Interviewer: How does an antibody hold a surface where greasy patches lie among arginines and lysines? Bury too little oil and the grip is poor; leave the charges unanswered and they cost something too. The surface here belongs to a DUF982 domain-containing protein from an unclassified Tianweitania, and the sequence may be only one domain of it.
Target sequence: MITTDAFYIPVPLPTGPDTKRDIRTLSEMHEFLSGWPCVRVSPSYEAARRTCSAARAGRLSVEQARRALLTFAQSADFLGYKHPAMPRTGQQ
The binder is an antibody Fv, a heavy and a light variable domain, numbered straight along each chain.
Starting heavy and light chains: VH: QVHLVQSGSELKKPGASVKVSCKASGYTPNVLNIKWVRQAPGQGLEWMGWIIVVIGAPAYAQGFTGRFVFSLDTSVDTAFLEISSLKTEDTGIYYCATLPADTGSGTVTWGSTRNVWGRGTLVTVSS VL: QSVLTQPPSASGTPGQSVNISCSGSSSNMVFRYIYWYQQLPGTAPKLLIYRDDERASGVPDRFSGSKSDTSASLAISGLRSEDEADYYCATRDFALDQILFGGGTKLTVL

Predicted structure:
């Protein structure tokens, strides 16, 4: 579906030990954040989760959610844990 | 191309307030997620916290949840640090910093090697 | 109590090498990257080394970083008088979105 939930510029995030994936839509963002370990919740994570939910409901723009994901990624510094020191990429 | 321009030195008496500004120039996504770092005279760097632009809310480090207030005015791309009820131990240099994301060619490139710092604002609190 | 411990000072002579250590508990070091910052007198800090051993853009290759389970080291070879500065290691506390700095090491070039 070509939808209003698409990001203007994808956000590249790690999805496994040696792979990165562009997150391109609100749906992909929601899926990624839902898999994030709950023991690693931070202020930037909560901002990303809440803005994604609001954007999916039409209360915020897609671009606002994309910037929240970018903020979380920068704050989390996805290279700040060594391989495989990333939080377990599976469900917690 | 991103620069952070901080306001000039301040001389204050105990009990007063001060508001330090940090103006960003140059466009990149997330440039206004400004981090604040304190350095007392002859001391090391101390993380104070940051402001999360998308929700307009600060996140303060332990020890900075009282007299310290971060704020943002997006109409002029400026972040502020306000310190109330100043004490002599608040004397020091206050730095703002950011990590801009590069969006050239329609992709995001993580610029973890491109921290941008302001030159610092000296706040002196003395009787 | 600081998560990262650095010696308060270090010294060397021009042309020689110096190492600045940064130690922490195994739980803080094994799964986290260490970053190094240089602060020249009267200036803002500058990132030198990110993710344990990668030089930031424009940093000469005489600066290098390394890390083990409980410590990290910044090595400066071919020491020059302009290397006289304060050096900080740092890591990240993800739970609070915080950067945790070491206490800093004042390097004197004699």
């Amino acid at each position: 579906m070509i939808t209003t939930d698409a990001f203007y510029i994808p956000v590249p995030l790690p999805t496994g030990p040696d792979t990165k994936r562009d997150i391109r839509t609100l749906s992909e963002m929601h899926e990624f954040l839902s898999g994030w370990p709950c023991v690693r919740v931070s202020p930037s994570y909560e901002a990303a989760r809440r803005t994604c939910s609001a954007a999916r409901a039409g209360r915020l723009s897609v671009e606002q959610a994309r910037r929240a994901l970018l903020t979380f990624a920068q704050s989390a510094d996805f290279l700040g844990y060594k391989h495989p020191a990333m939080p377990r990429t599976g469900q917690q | 191309q991103v620069h952070l321009v901080q306001s000039g030195s301040e001389l204050k008496k105990p009990g007063a307030s001060v508001k330090v500004s940090c103006k960003a120039s140059g466009y990149t996504p997330n440039v206004l997620n400004i981090k604040w770092v304190r350095q007392a005279p002859g001391q090391g760097l101390e993380w104070m916290g940051w402001i999360i632009v998308v929700i307009g809310a600060p996140a303060y480090a332990q020890g900075f949840t009282g007299r310290f207030v971060f704020s943002l005015d997006t109409s002029v791309d400026t972040a502020f640090l306000e310190i109330s009820s100043l004490k002599t131990e608040d004397t020091g240099i206050y730095y703002c910093a950011t990590l801009p994301a590069d969006t050239g060619s329609g992709t995001v490139t993580w610029g973890s090697t491109r921290n941008v710092w302001g030159r610092g604002t000296l706040v002196t609190v003395s009787s | 109590q600081s998560v990262l411990t650095q010696p308060p000072s270090a010294s060397g002579t021009p042309g020689q090498s110096v190492n600045i250590s940064c130690s922490g508990s195994s739980s803080n070091m094994v799964f986290r990257y260490i970053y190094w910052y240089q602060q020249l007198p009267g200036t803002a800090p500058k990132l030198l080394i990110y993710r344990d051993d990668e030089r930031a853009s424009g940093v000469p290759d005489r600066f290098s970083g390394s890390k083990s389970d409980t410590s990290a080291s910044l090595a400066i070879s071919g020491l020059r008088s302009e290397d006289e500065a304060d050096y900080y290691c740092a890591t990240r506390d993800f739970a609070l979105d915080q950067i945790l700095f070491g206490g800093g090491t004042k390097l004197t070039v004699l």

Designer: One caution covers everything that follows: the structures and the binding outcomes are all computed estimates, and only experiments could confirm them. At each step, mutations go onto the running best and the result is compared with it.

Interviewer: Start with heavy W110F in CDR-H3 and light F31R in CDR-L1. W110 lies against the target's P12, L70, A73 and Q74 and hydrogen-bonds to the backbone of P12. Light F31 only grazes the target's K82. If the binder carried both mutations, would its binding get stronger?

Designer: Yes, it is predicted to get stronger, so this pair becomes the running best. F110 gives up the hydrogen bond and rests on A73, Q74 and D77, while R31 makes only light contact with G80 and K82. Nearby, light R51 now forms a salt bridge with the target's D77. The contacts don't plainly explain the gain, and the two mutations can't be credited separately.

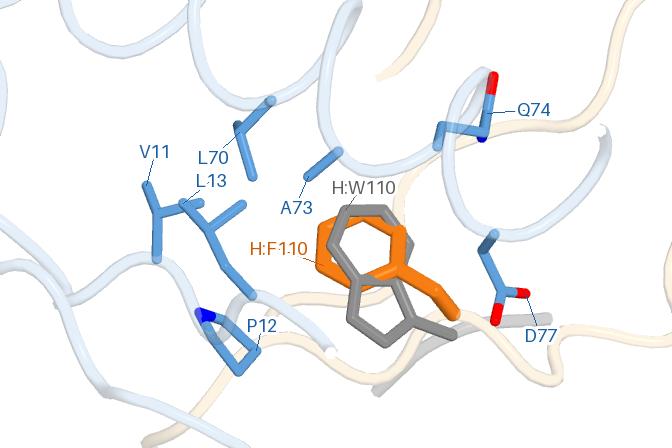
Heavy W110F near target residues P12, L70, A73, Q74 and D77, with the old side chain in gray, the new one in orange and the target in blue. Throughout, dashed lines are the polar contacts of just the one model drawn; a bond that most other predictions lack is treated as absent in the text.

Interviewer: Next come heavy N33Y in CDR-H1 and heavy V108Q in CDR-H3. N33 hydrogen-bonds to the target's Q74, and V108 sits against P12 and L70. Does this pair leave binding intact?

Designer: Yes, essentially untouched by the prediction, and the running best stays as it was. Y33 lies against Q74 without the hydrogen bond. Q108 keeps L70, loses P12 and gains a hydrogen bond to the target's R66. Perhaps the polar contact gained offsets the greasy one lost.

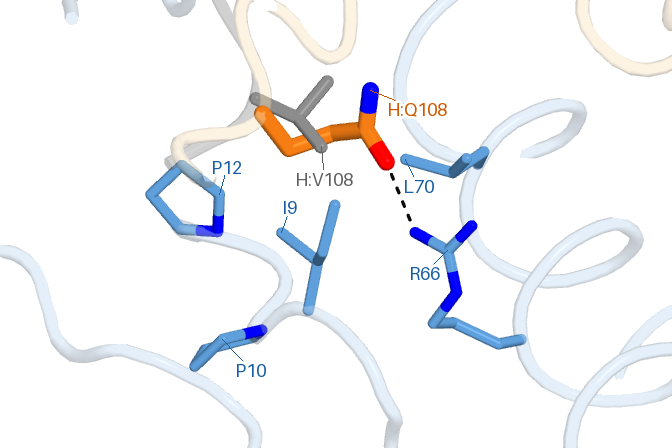
Heavy V108Q beside target residues P12, R66 and L70.

Interviewer: Now heavy L32A in CDR-H1 with heavy I55V in CDR-H2. L32 covers the target's L70 and T71, and I55 covers A47. Claim: this variant and the running best bind the target about equally. True or false?

Designer: False; the variant is predicted to bind far worse, and it isn't carried forward. The model finds no dependable placement for it, so there are no new contacts to read. Both mutations trim greasy side chains, so lost hydrophobic cover is a likely reason, though the step doesn't say which loss matters more.

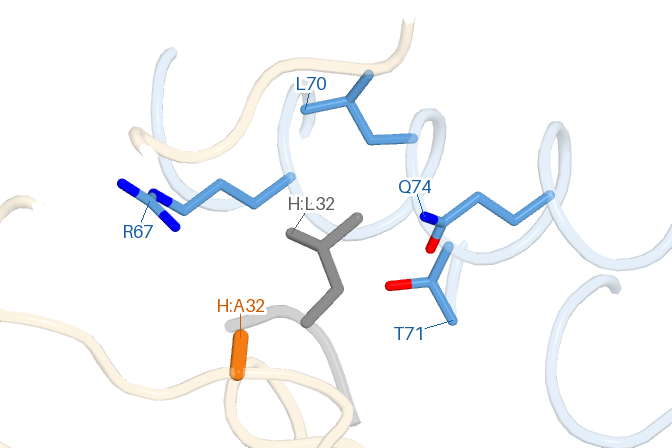
Heavy L32A near target residues L70, T71 and Q74.

Interviewer: Heavy V54T in CDR-H2 comes with heavy P100N in CDR-H3. V54 touches the target's Q64 and A68, while P100 just brushes Q74. Can I order that pair without worrying about losing binding?

Designer: No, binding likely drops, and by a large margin in the prediction. The running best stands. Again the modelled complex has no trustworthy arrangement. Threonine is about valine's size but more polar, which may suit the spot by A68 less well. P100N changes at the same time, so that remains a guess.

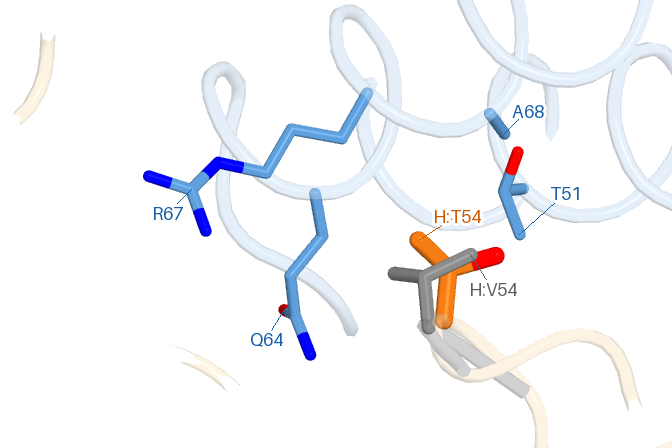
Heavy V54T near target residues Q64, R67 and A68.

Interviewer: Then heavy T103F in CDR-H3 and light R31Q in CDR-L1. T103 has slight contact with the target's I9, and R31 has slight contact with G80 and K82. Would binding get stronger with these two?

Designer: No, the prediction is that it would weaken severely, so neither is kept. No reliable pose emerges. The old contacts don't explain so large a fall: both were slight, and a phenylalanine near I9 looks reasonable on greasiness alone.

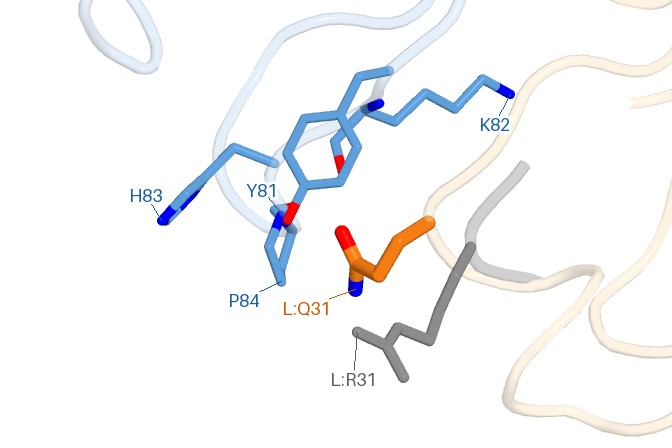
Light R31Q near target residues Y81, K82, H83 and P84.

Interviewer: Two neighbours in CDR-H2 change together here, heavy V53W and heavy V54Q. V53 comes close to the target's R67 without much contact, and V54 sits on Q64 and A68. Does the double mutation leave binding intact?

Designer: No, it is predicted to impair binding badly, and the running best is unchanged. The model can't place the complex with confidence. One mutation adds a lot of bulk and the other puts a longer, polar side chain where valine was. Either could be at fault.

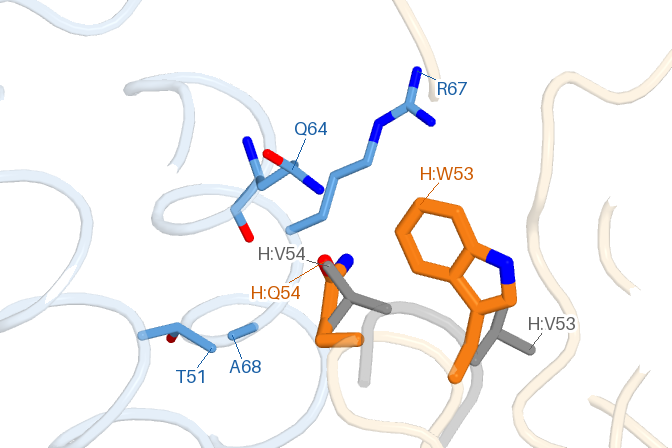
Heavy V53W and V54Q near target residues Q64, R67 and A68.

Interviewer: Heavy I55R, also in CDR-H2, is joined by light D52E in CDR-L2. I55 lies on the target's A47; light D52 forms a salt bridge with K82. Claim: this variant and the running best bind about equally. True or false?

Designer: False; the variant is expected to bind far worse, and it is dropped. There is no settled interface to inspect. Arginine brings positive charge to a spot where isoleucine met an alanine, a plausible cause. Glutamate keeps the negative charge of D52 but is longer, and its share of the damage is unknown.

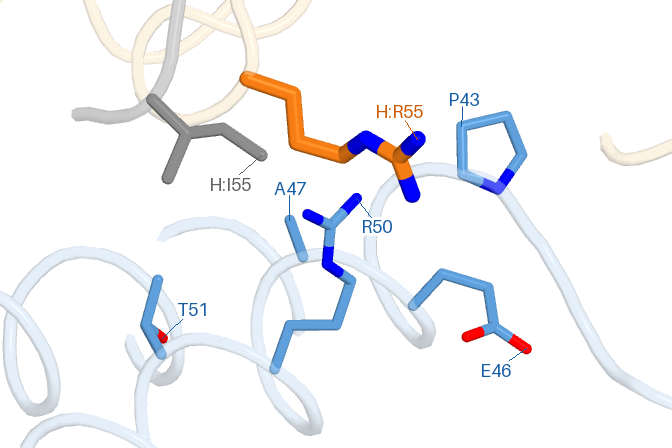
Heavy I55R near target residues A47, R50 and T51.

Interviewer: Consider heavy A57E in CDR-H2 and light F94P in CDR-L3. A57 has no lasting contact with the target, whereas F94 rests on R40, L79 and G80. Can I order this pair without worrying about losing binding?

Designer: Yes, binding should improve according to the prediction, and the pair becomes the running best. E57 forms a salt bridge with the target's R50, a natural match of opposite charges and a likely contributor. P94 keeps only light contact, with S42, S75 and A76. Light D52 loses its salt bridge with K82, while light R92 gains a hydrogen bond to the backbone of S75. The step doesn't separate the two mutations.

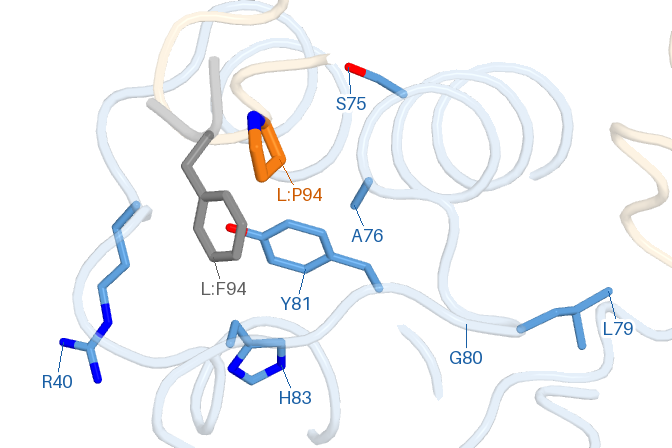
Light F94P near target residues R40, S75, A76, L79 and G80.

Interviewer: Next, light R51L in CDR-L2 with light L96M in CDR-L3. R51 holds a salt bridge with the target's D77 and lies on L79. L96 is only lightly in contact with P43. Would these mutations make binding stronger?

Designer: No, binding is predicted to stay about the same, and the running best is kept. L51 merely grazes K82, and M96 stays as loosely near P43 as leucine was. So a visible salt bridge disappears at no clear computed cost, which suggests that R51 isn't carrying much of the predicted binding.

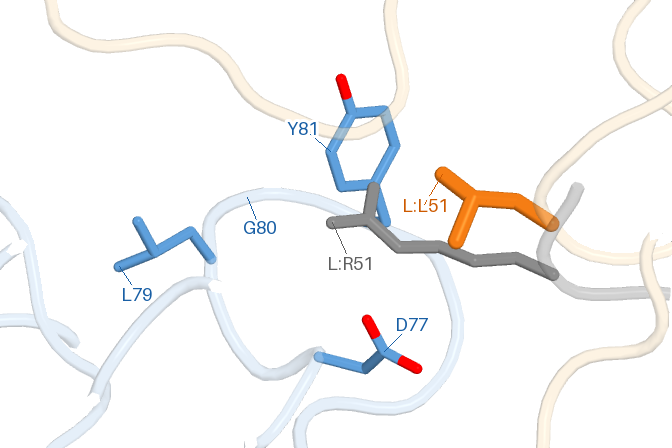
Light R51L near target residues D77, L79 and G80.

Interviewer: Heavy I52A in CDR-H2 pairs with light R31Y in CDR-L1. I52 sits among the target's P43, S44, A47 and T71, and R31 lightly meets P84. Does that leave binding intact?

Designer: No, the prediction has it greatly impaired, so the running best holds. This time the contacts can be read. A52 has no steady contact with the target, while Y31 gains a place against P84. The likely reason is the greasy cover lost at 52, which the extra contact at 31 doesn't make up for.

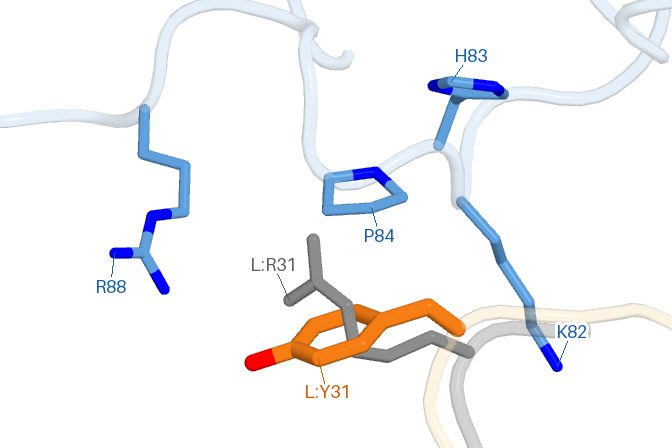
Light R31Y near target residues K82, H83 and P84.

Interviewer: Now heavy T103S in CDR-H3 and light Y33G in CDR-L1. T103 is in slight contact with the target's I9. Y33 lies against D77 and hydrogen-bonds to the backbone of G80. Claim: this variant and the running best bind about equally. True or false?

Designer: True, about equally, as far as the prediction goes, and the running best remains. S103 keeps the slight contact with I9. G33 has no side chain to offer and only brushes D77 and G80, and light R51 and R92 also lose polar contacts. The contacts don't explain why so much can go at so little predicted cost.

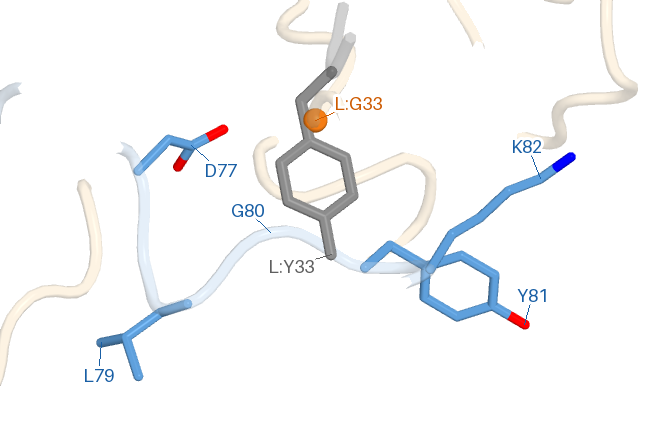
Light Y33G near target residues D77, G80 and Y81.

Interviewer: Heavy F110D in CDR-H3 arrives with light D97S in CDR-L3. F110 sits on the target's A73 and Q74. Light D97 touches P43 and hydrogen-bonds to S44, to its backbone as well as its side chain, and to S75. Can I order these without worrying about losing binding?

Designer: No, binding likely drops, and the predicted loss is large. The running best is untouched. The model offers no pose worth trusting. A charged aspartate is a poor stand-in for an aromatic ring against A73, and serine lacks the charge of D97. Both sites are suspects.

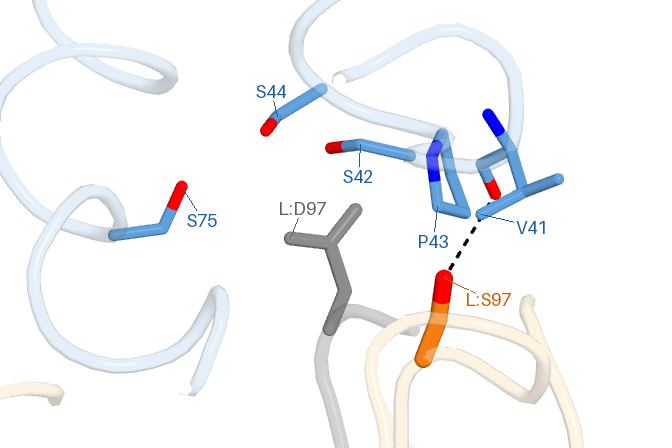
Light D97S near target residues P43, S44 and S75.

Interviewer: A single mutation this time: light A95G in CDR-L3. A95 has only a light touch on the target's S42. Would binding get stronger?

Designer: No, it is predicted to stay about the same, and A95 remains in the running best. G95 lies loosely near R40, V41 and S42. Little side chain is removed and little contact was there to lose, which fits the flat result.

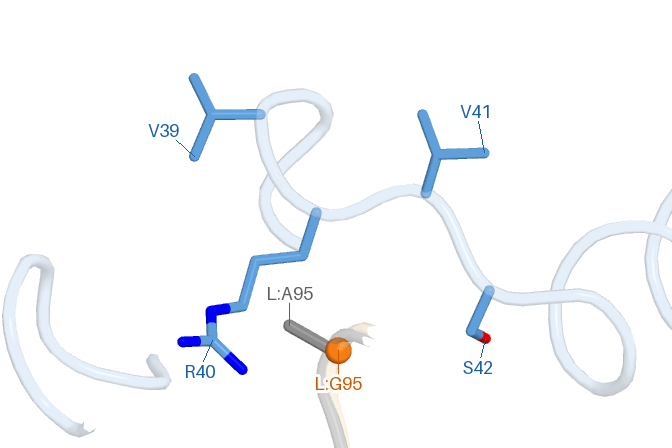
Light A95G near target residues R40, V41 and S42.

Interviewer: Another single one, heavy T103E in CDR-H3. The threonine has its slight contact with the target's I9. Does T103E leave binding intact?

Designer: Yes, and the prediction is that it improves it, so T103E joins the running best. E103 rests on I9 and forms a salt bridge with the target's R66. Pairing negative with positive is the likely reason, and with no partner mutation the gain belongs to this one. It comes even though light Y35 and R92 each lose a hydrogen bond.

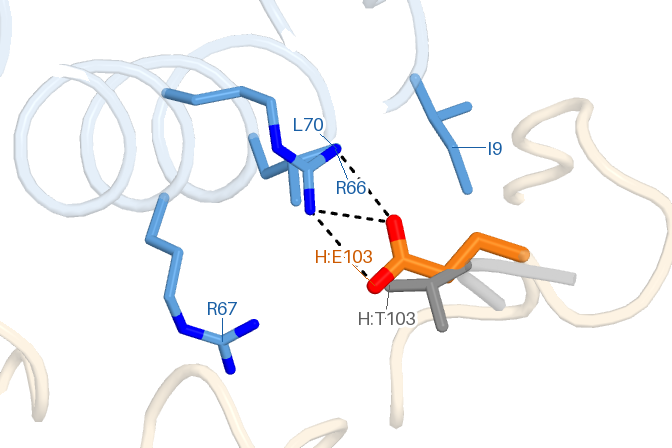
Heavy T103E near target residues I9, R66 and L70.

Interviewer: Heavy T107R in CDR-H3 and light L96T in CDR-L3 follow. T107 hardly meets the target's I9, and L96 hardly meets P43. Claim: the variant and the running best bind about equally. True or false?

Designer: True, about equally in the prediction, with the running best left alone. R107 and T96 have the same slight contacts as the residues they replace. Both seem to sit at the margin of the interface, where side chain chemistry counts for little.

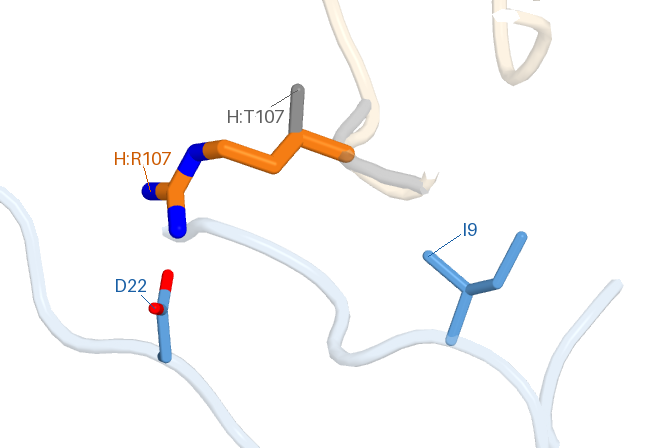
Heavy T107R near target residues I9 and D22.

Interviewer: What about heavy E57Y in CDR-H2 with light Y33R in CDR-L1? E57 holds its salt bridge with the target's R50. Y33 sits against F78, G80 and Y81 and hydrogen-bonds to the backbone of Y81. Can I order the pair without worrying about losing binding?

Designer: No, binding likely drops; the predicted loss is plain, and the running best stays. Y57 lies on P43, E46 and A47. R33 hydrogen-bonds to the backbone of P17, D77 and L79. So contacts are added, yet the prediction worsens. Losing the charge pairing with R50 may be why, though Y33R could share the blame.

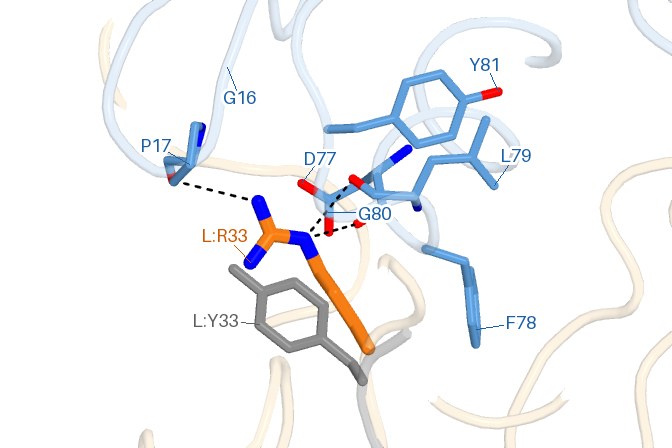
Light Y33R near target residues P17, D77, F78, L79, G80 and Y81.

Interviewer: Where does that leave the overall best?

Designer: With the start plus five mutations: heavy A57E, T103E and W110F, and light F31R and F94P. It is predicted to bind far better than the start, through an interface modelled with moderate confidence.
Best design, heavy and light chains: VH: QVHLVQSGSELKKPGASVKVSCKASGYTPNVLNIKWVRQAPGQGLEWMGWIIVVIGEPAYAQGFTGRFVFSLDTSVDTAFLEISSLKTEDTGIYYCATLPADEGSGTVTFGSTRNVWGRGTLVTVSS VL: QSVLTQPPSASGTPGQSVNISCSGSSSNMVRRYIYWYQQLPGTAPKLLIYRDDERASGVPDRFSGSKSDTSASLAISGLRSEDEADYYCATRDPALDQILFGGGTKLTVL

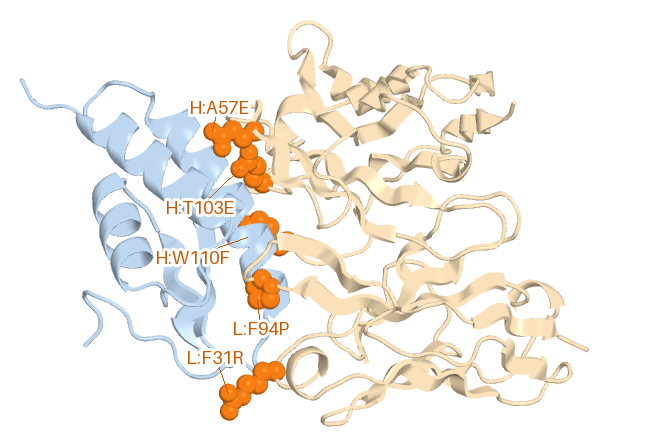
The whole modelled complex, target in pale blue and binder in pale orange, with the side chains that differ from the start as orange spheres.

Interviewer: So what does this target want from a binder?

Designer: The predictions favor a greasy heavy-chain core with acids beside it. Heavy L32, I52, V54 and I55 cover the target's L70, T71, P43, A47 and A68. Every step that shrinks one of them or makes it polar or charged is predicted to be far worse, though each also carried a second mutation. Heavy 110 favors an aromatic: phenylalanine sits in the best design, and the step that brought in aspartate fails badly, again with a partner.

Interviewer: And the charges?

Designer: Answer the target's arginines with acids. Heavy E103 facing R66 is the clearest case, because it was tested alone. Heavy E57 facing R50 points the same way with less certainty. Light D97, by P43, S44 and S75, looks worth keeping, but its only test was shared with F110D.

Interviewer: Where is there freedom?

Designer: Light 95 and 96 and heavy 107 tolerate change in the predictions. Light R51 and Y33 can each become a small or greasy residue at no clear predicted cost, despite their contacts. The thing to avoid is counting contacts as if they were binding: here, some that look good turn out to matter little.